# Fitting a helical minibinder to a bacterial reductase

A site that places nonpolar side chains beside charged groups and exposed backbone poses a chemical problem: a partner must cover the nonpolar surface without stranding polar atoms away from water. Bacterial NADPH-dependent 7-cyano-7-deazaguanine reductase presented such a site to an 82-residue minibinder.

Target sequence: MSNKSAYEDLQKHVRSLKTPEIEVWKNQYPDKPYSVSIEIPEFTCICPKTGLPDFAFIKIEYAPDKCCIELKSFKMYTIFYRNIGIFNEHVINKILEDFVAACKPRWAKISGEFNPRGGIKTVVCREYKRK

Starting binder: QKKEEQLELFAEMKAYLDSKSFRSTYQRLKKAASKKDRKLFRKYFRKAKRQIKKGPNASIKELAKTFRALNRVWVRMELQAQ

Modelled complex:
Amino acid sequence: MSNKSAYEDLQKHVRSLKTPEIEVWKNQYPDKPYSVSIEIPEFTCICPKTGLPDFAFIKIEYAPDKCCIELKSFKMYTIFYRNIGIFNEHVINKILEDFVAACKPRWAKISGEFNPRGGIKTVVCREYKRK
Amino acid sequence: QKKEEQLELFAEMKAYLDSKSFRSTYQRLKKAASKKDRKLFRKYFRKAKRQIKKGPNASIKELAKTFRALNRVWVRMELQAQ
């Protein structure tokens, strides 16, 4: 039995990981197309393989519909990951899915620019567009 | 071979600890943080730097423990700043 199996099992459940609530407030300009850019310049999660932290600059852009993201709750949501073992690709996808579920934007984009690990730099990007 | 990989990883960790982003975040958190947590933060920050300086003689597992402790203090300081 190896610790490798335990890390892989954690990743199988990443989409159902229980996370802090992302709060929202009512957008008073739902009839106006505009976008909001949110930057998390010091994002951290845990590398499942080594137990050492991974560091990233995260940027989210979105077009609000009925709701806007309450920033203090979103900051605490991102800080939750400081103690979470999660692959870079998975955490970026999880954040976008939770963000979209919370505020149901017209569209949203995320990029996570991770600091080099082992001489390799990873940038993970994903977009959401409402049908 | 393994020594070179560990040294590269440690240089990456050191670059993070010395970064402007890390430093500016700490300055923000320091304003609201308890005296106890500021002291613990400095303790673990210094410990991590000492472990990194040991280079190939350092333990990745021990460094990971130090970062987890630093992260626990960081989270408490973020809550205090809310």
């Amino acid at each position: 039995m190896s610790n490798k199996s335990a890390y892989e099992d954690l990743q199988k459940h990443v989409r159902s990981l229980k996370t802090p609530e992302i709060e929202v407030w009512k957008n008073q300009y739902p009839d106006k197309p505009y976008s909001v850019s949110i930057e998390i310049p010091e994002f951290t999660c845990i590398c499942p393989k080594t137990g050492l932290p991974d560091f990233a600059f995260i940027k989210i852009e979105y077009a609000p519909d009925k709701c806007c993201i309450e920033l203090k709750s979103f900051k605490m949501y991102t800080i939750f990951y400081r103690n979470i073992g999660i692959f870079n690709e998975h955490v970026i996808n999880k954040i976008l899915e939770d963000f979209v579920a919370a505020c149901k934007p017209r569209w949203a984009k995320i990029s996570g620019e991770f600091n080099p690990r082992g001489g390799i730099k990873t940038v993970v990007c994903r977009e959401y567009k409402r049908k | 071979q393994k020594k070179e990989e560990q040294l590269e990883l440690f240089a990456e960790m050191k670059a993070y600890l010395d970064s402007k982003s890390f430093r500016s975040t700490y300055q923000r958190l320091k304003k609201a943080a308890s005296k106890k947590d500021r002291k613990l933060f400095r303790k673990y920050f210094r410990k991590a730097k000492r472990q990194i300086k040991k280079g190939p003689n350092a333990s990745i597992k021990e460094l990971a423990k130090t970062f987890r402790a630093l992260n626990r203090v960081w989270v408490r300081m973020e809550l205090q700043a809310q």

All structures and binding effects described here were computed, not measured. Each step was compared with the template, the best design up to that point.

## Step 1: A64S

Model output for A64S indicated essentially unaltered binding. On binder helix 4, alanine rested against target G51. Serine kept that contact and added a hydrogen bond to the glycine's backbone, which perhaps only repaid the cost of desolvating the hydroxyl. The template kept alanine.

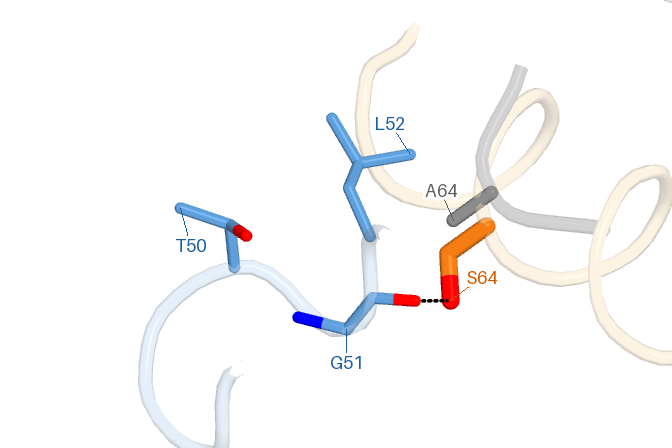
A64S beside target T50, G51 and L52, with the old side chain gray, the new one orange and target residues blue. In every panel, a dashed line is a polar contact in that particular model; the text counts only contacts that most of the models share.

## Step 2: E12W and R72K

Swapping in E12W and R72K was predicted to weaken binding. On binder helix 1, E12 had formed a salt bridge with target R117 and hydrogen bonds to the backbone of G118 and G119. Tryptophan offered only packing, against target N115 and P116, and binder S21 replaced Y16 as a hydrogen-bond partner of target E42. Either residue at binder position 72 merely grazed target N83, so the lost carboxylate was the likelier cause, though it was not isolated. Neither substitution was kept.

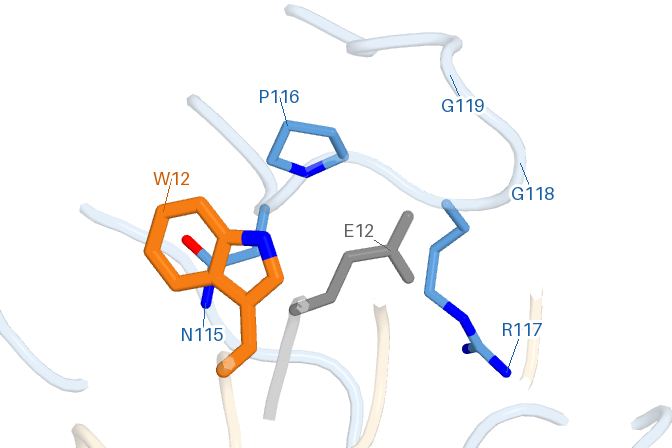
E12W beside target residues N115 through G119.

## Step 3: E8V

E8V made the design a stronger predicted binder and entered the template. On helix 1, glutamate had touched target G118 and hydrogen-bonded to the backbone of G119, whereas valine kept only the G118 contact. A compact nonpolar group may have covered the glycine at a lower desolvation cost than a carboxylate.

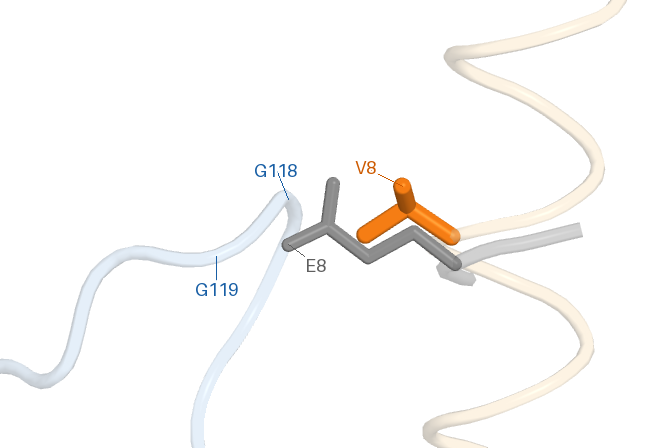
E8V beside target G118 and G119.

## Step 4: V75I

Binding was computed for V75I, which neither helped nor hurt appreciably. On helix 4, valine lay against target I79 and R82, while isoleucine retained only R82. New contacts elsewhere, including a hydrogen bond from binder T25 to target E42, brought no net benefit. Valine stayed.

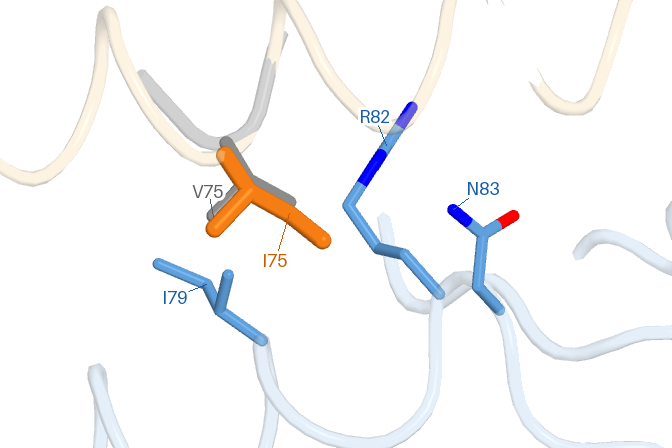
V75I beside target I79, R82 and N83.

## Step 5: L9N and Y16F

For L9N with Y16F, the model indicated greatly impaired binding. On helix 1, leucine had leaned on target R117, which asparagine hardly reached. Phenylalanine preserved the ring contacts with target E42 and F55 but lacked the hydroxyl that had bonded to E42. Binder V8 and E12 also lost their hold on target G118, suggesting a wider loosening along that loop. The loss could not be divided between the substitutions, and both were discarded.

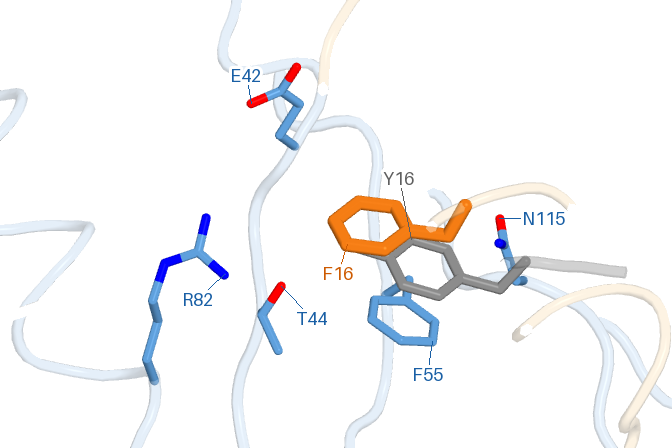
Y16F beside target E42, T44, F55, R82 and N115.

## Step 6: I60V

Swapping in I60V gave a design expected to bind about equally well. Isoleucine on helix 4 touched target T50 and L52, and the shorter valine touched only L52, implying that the T50 contact was worth little. The template was unchanged.

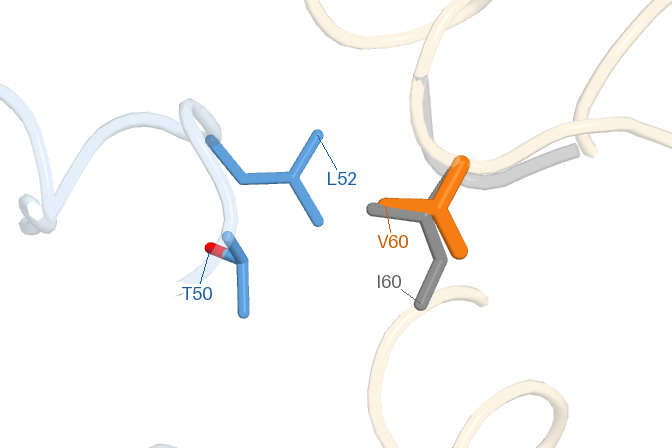
I60V beside target T50 and L52.

## Step 7: I60W

I60W left a weaker predicted binder and was dropped. Tryptophan met target T50 and L52 just as isoleucine had, so the contacts did not explain the loss. The rigid indole may have fitted poorly where smaller aliphatic groups sat comfortably.

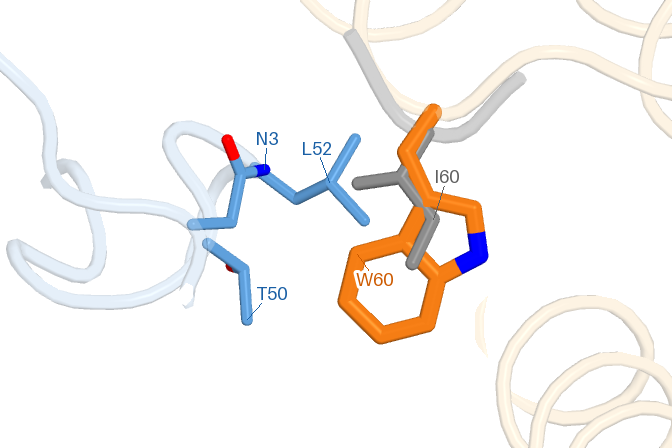
I60W beside target N3, T50 and L52.

## Step 8: E12M

Binding was modelled for E12M, which hurt it. Methionine lay against target F55 and R117 but could not reproduce glutamate's hydrogen bonds to the backbone of G118 and G119. Binder V8 also lost target G118, and binder Y16 switched from target E42 to R82. As with tryptophan, nonpolar contact seemed a poor exchange for a carboxylate beside this loop. Glutamate stayed.

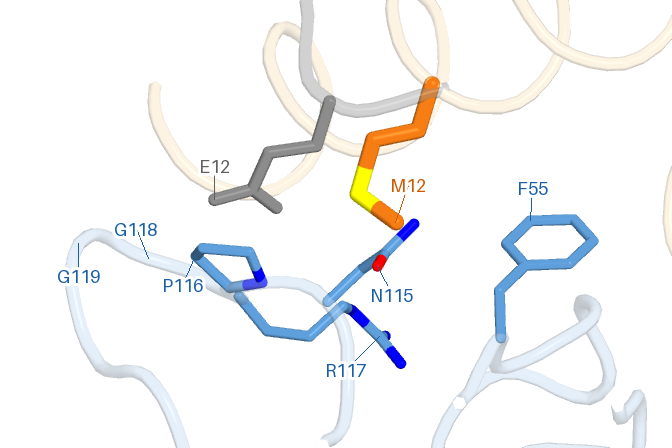
E12M beside target F55 and residues N115 through G119.

## Step 9: V8D and L9Q

Model output for V8D with L9Q pointed to impaired binding. Aspartate made no lasting contact where valine had covered target G118, and glutamine touched target L52 where leucine had met R117. Binder E12 lost its bond to target G119, while binder Y16 again exchanged target E42 for R82. Added polarity may have unsettled helix 1, although neither substitution was tested alone. Both were rejected.

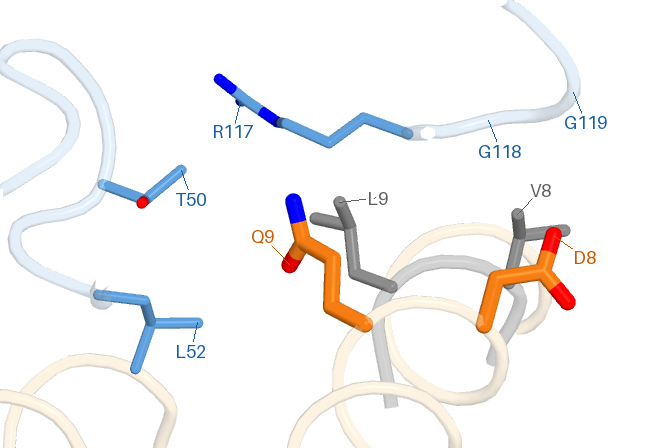
V8D and L9Q beside target T50, L52, R117, G118 and G119.

## Step 10: F67W

Introducing F67W was predicted to strengthen binding, and it joined V8 in the template. Both rings sat against target P53 from helix 4. Proline associates well with aromatic faces, and the broader indole plausibly covered it better. Changes along helix 1 may also have contributed: binder E5 took over target G118 from V8, E12 gained a hydrogen bond to target N115, and binder L9 and E12 stopped pressing against target R117.

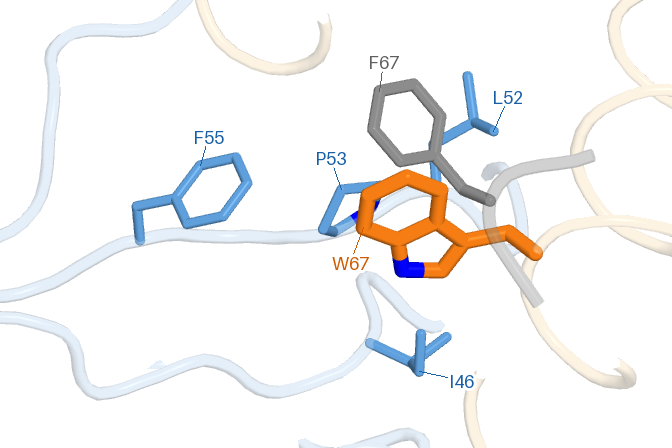
F67W beside target I46, L52, P53 and F55.

## Step 11: E78Q

E78Q left an about equally good binder in the model. Near the end of helix 4, both side chains lay against target M76 and I79, suggesting that shape mattered more than charge there. Binder N71 gained hydrogen bonds to target R82 and N83 without evident benefit. Glutamate was retained.

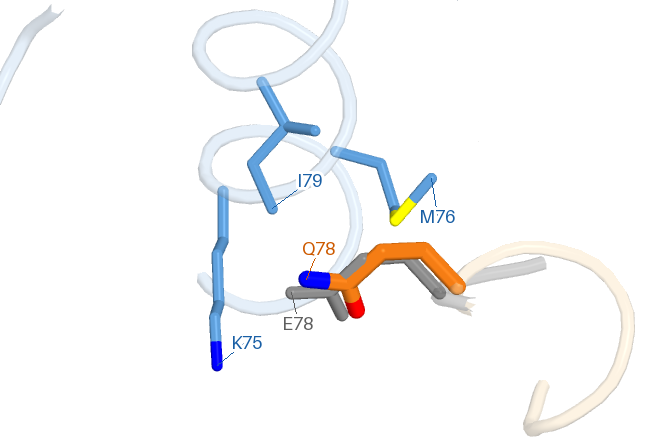
E78Q beside target K75, M76 and I79.

## Step 12: Y16F

Evaluated on its own, Y16F hurt predicted binding. In this template, tyrosine touched target F55 and hydrogen-bonded to target R82. Phenylalanine contacted both but could not form the bond, and the backbone of binder R68 lost its bond to target N83. Since only the hydroxyl had been removed, its polar interaction was the likely source of the difference. Tyrosine stayed.

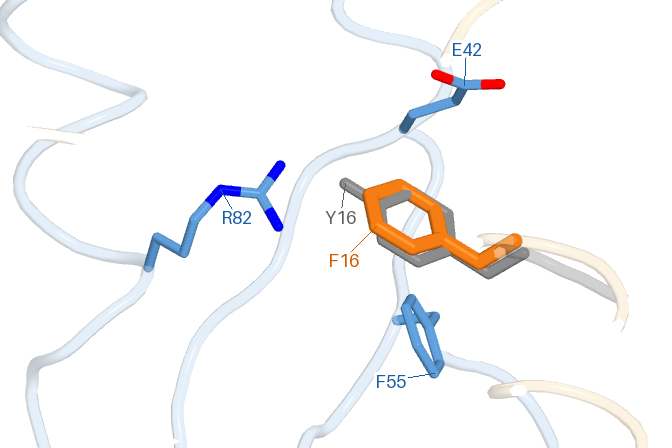
Y16F beside target E42, F55 and R82.

## Step 13: V75A

The model indicated impaired binding for V75A, which was not kept. Valine only brushed target I79 in this template, and alanine made no persistent contact. One helical turn away, binder L79 lost target M76, so bulk at position 75 may have supported neighbouring packing.

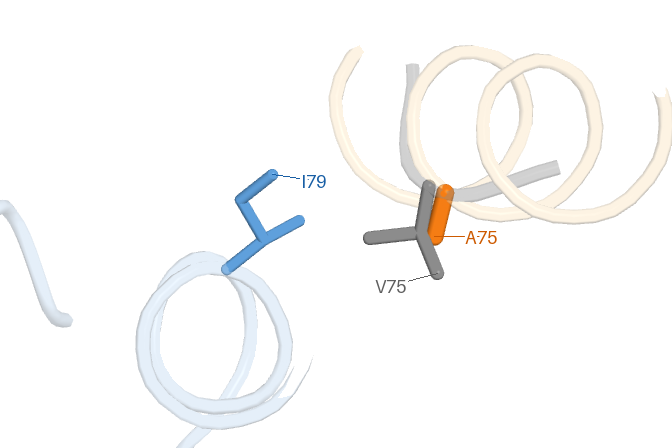
V75A beside target I79.

## Step 14: E5D and R72N

With E5D and R72N swapped in, the design was expected to bind about as well as before. The shorter acid on helix 1 nearly lost contact with target G118, while asparagine on helix 4 hydrogen-bonded to target N83, which arginine had only skimmed. The effects may have cancelled, or both may have been small. Neither substitution was adopted.

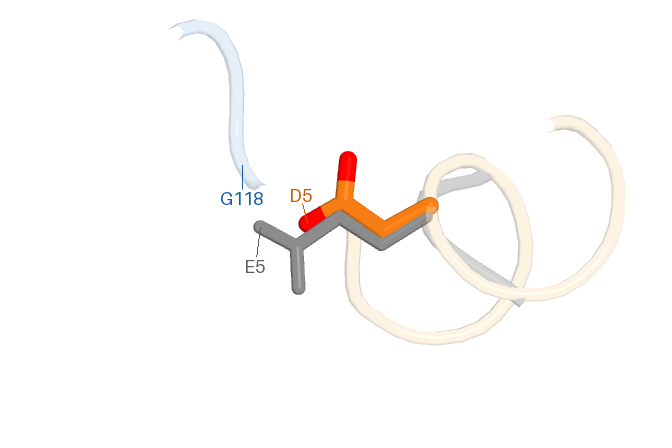
E5D beside target G118.

## Step 15: I60V and V75I

I60V with V75I produced a stronger predicted binder, which became the template. Binder V60 kept the contact with target L52. Binder I75 lightly touched target M76, I79, F80 and N83, where valine had brushed only I79, and binder N71 gained a hydrogen bond to target R82. Each substitution alone had been neutral before W67 was introduced, so the gain may have depended on their pairing or on that new background.

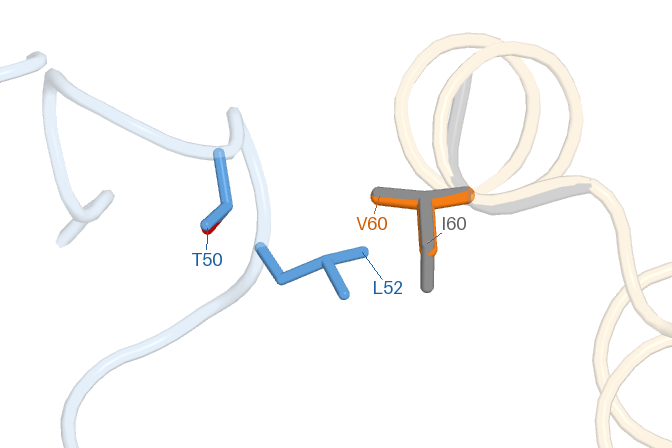
I60V beside target T50 and L52.

## Step 16: L63I and W67F

Binding was computed for L63I with W67F, which hurt it severely. Binder position 63 still met target L52, and position 67 still met target P53, so the local contacts explained little. Binder E5 lost target G118, and binder E12 shifted from target N115 toward P116 and R117. Reversing the favorable F67W probably contributed, and β-branching at position 63 may have strained helix 4, but the effects were not separated. Both substitutions were discarded.

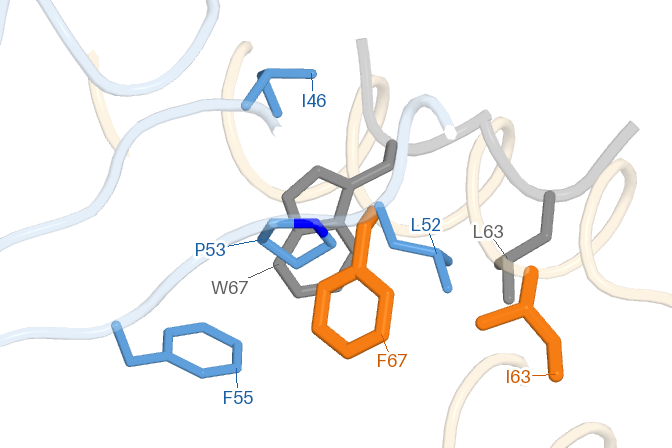
L63I and W67F beside target I46, L52, P53 and F55.

## Step 17: R28K

Model output for R28K showed binding essentially unaltered. On helix 2, arginine placed a positive charge near target K75, whereas lysine had no consistent target partner. The apparent repulsion was probably weak, perhaps screened by water. The template kept arginine.

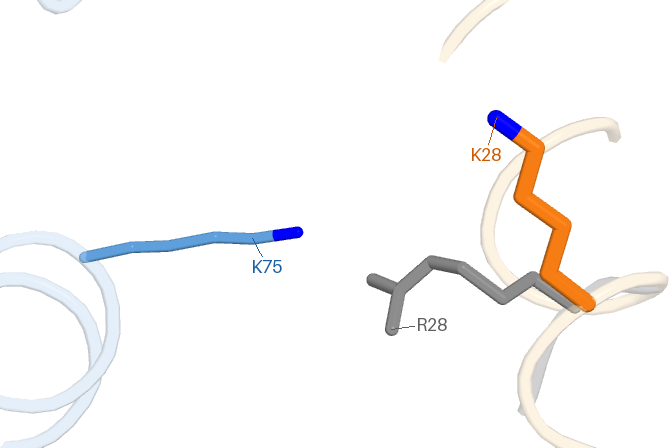
R28K beside target K75.

## What this target wants from a binder

The best design came from step 15 and carried E8V, I60V, F67W and V75I. It was predicted to bind far better than the starting design, with a confidently modelled interface.

Final binder: QKKEEQLVLFAEMKAYLDSKSFRSTYQRLKKAASKKDRKLFRKYFRKAKRQIKKGPNASVKELAKTWRALNRVWIRMELQAQ

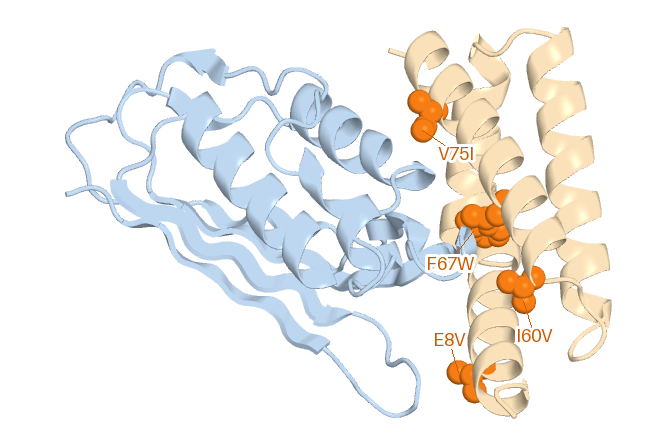
The whole final complex, with the target pale blue, the binder pale orange and side chains that differ from the start as orange spheres.

On binder helix 1, the predictions favored glutamate at position 12, facing the target loop from N115 to G119, and tyrosine at 16, with its ring on target F55 and its hydroxyl bonded to R82. Valine was preferred to glutamate at position 8. Leucine remained the safer choice at 9, although its polar replacements were tested only alongside other substitutions.

On binder helix 4, they favored tryptophan at 67 against target P53, with V60 and L63 covering target L52, and isoleucine at 75 in combination with V60. Binder M13 against target P53 and F55, binder N71 and W74 against target R82, and binder L79 against target M76 also formed part of the interface but were never varied.

The predictions disfavored nonpolar replacements for binder E12, removal of the Y16 hydroxyl, tryptophan at 60 and alanine at 75. The largest predicted losses came from L9N with Y16F and from L63I with W67F. Adding a hydrogen bond at position 64 or relieving a like-charge approach at 28 brought no computed advantage.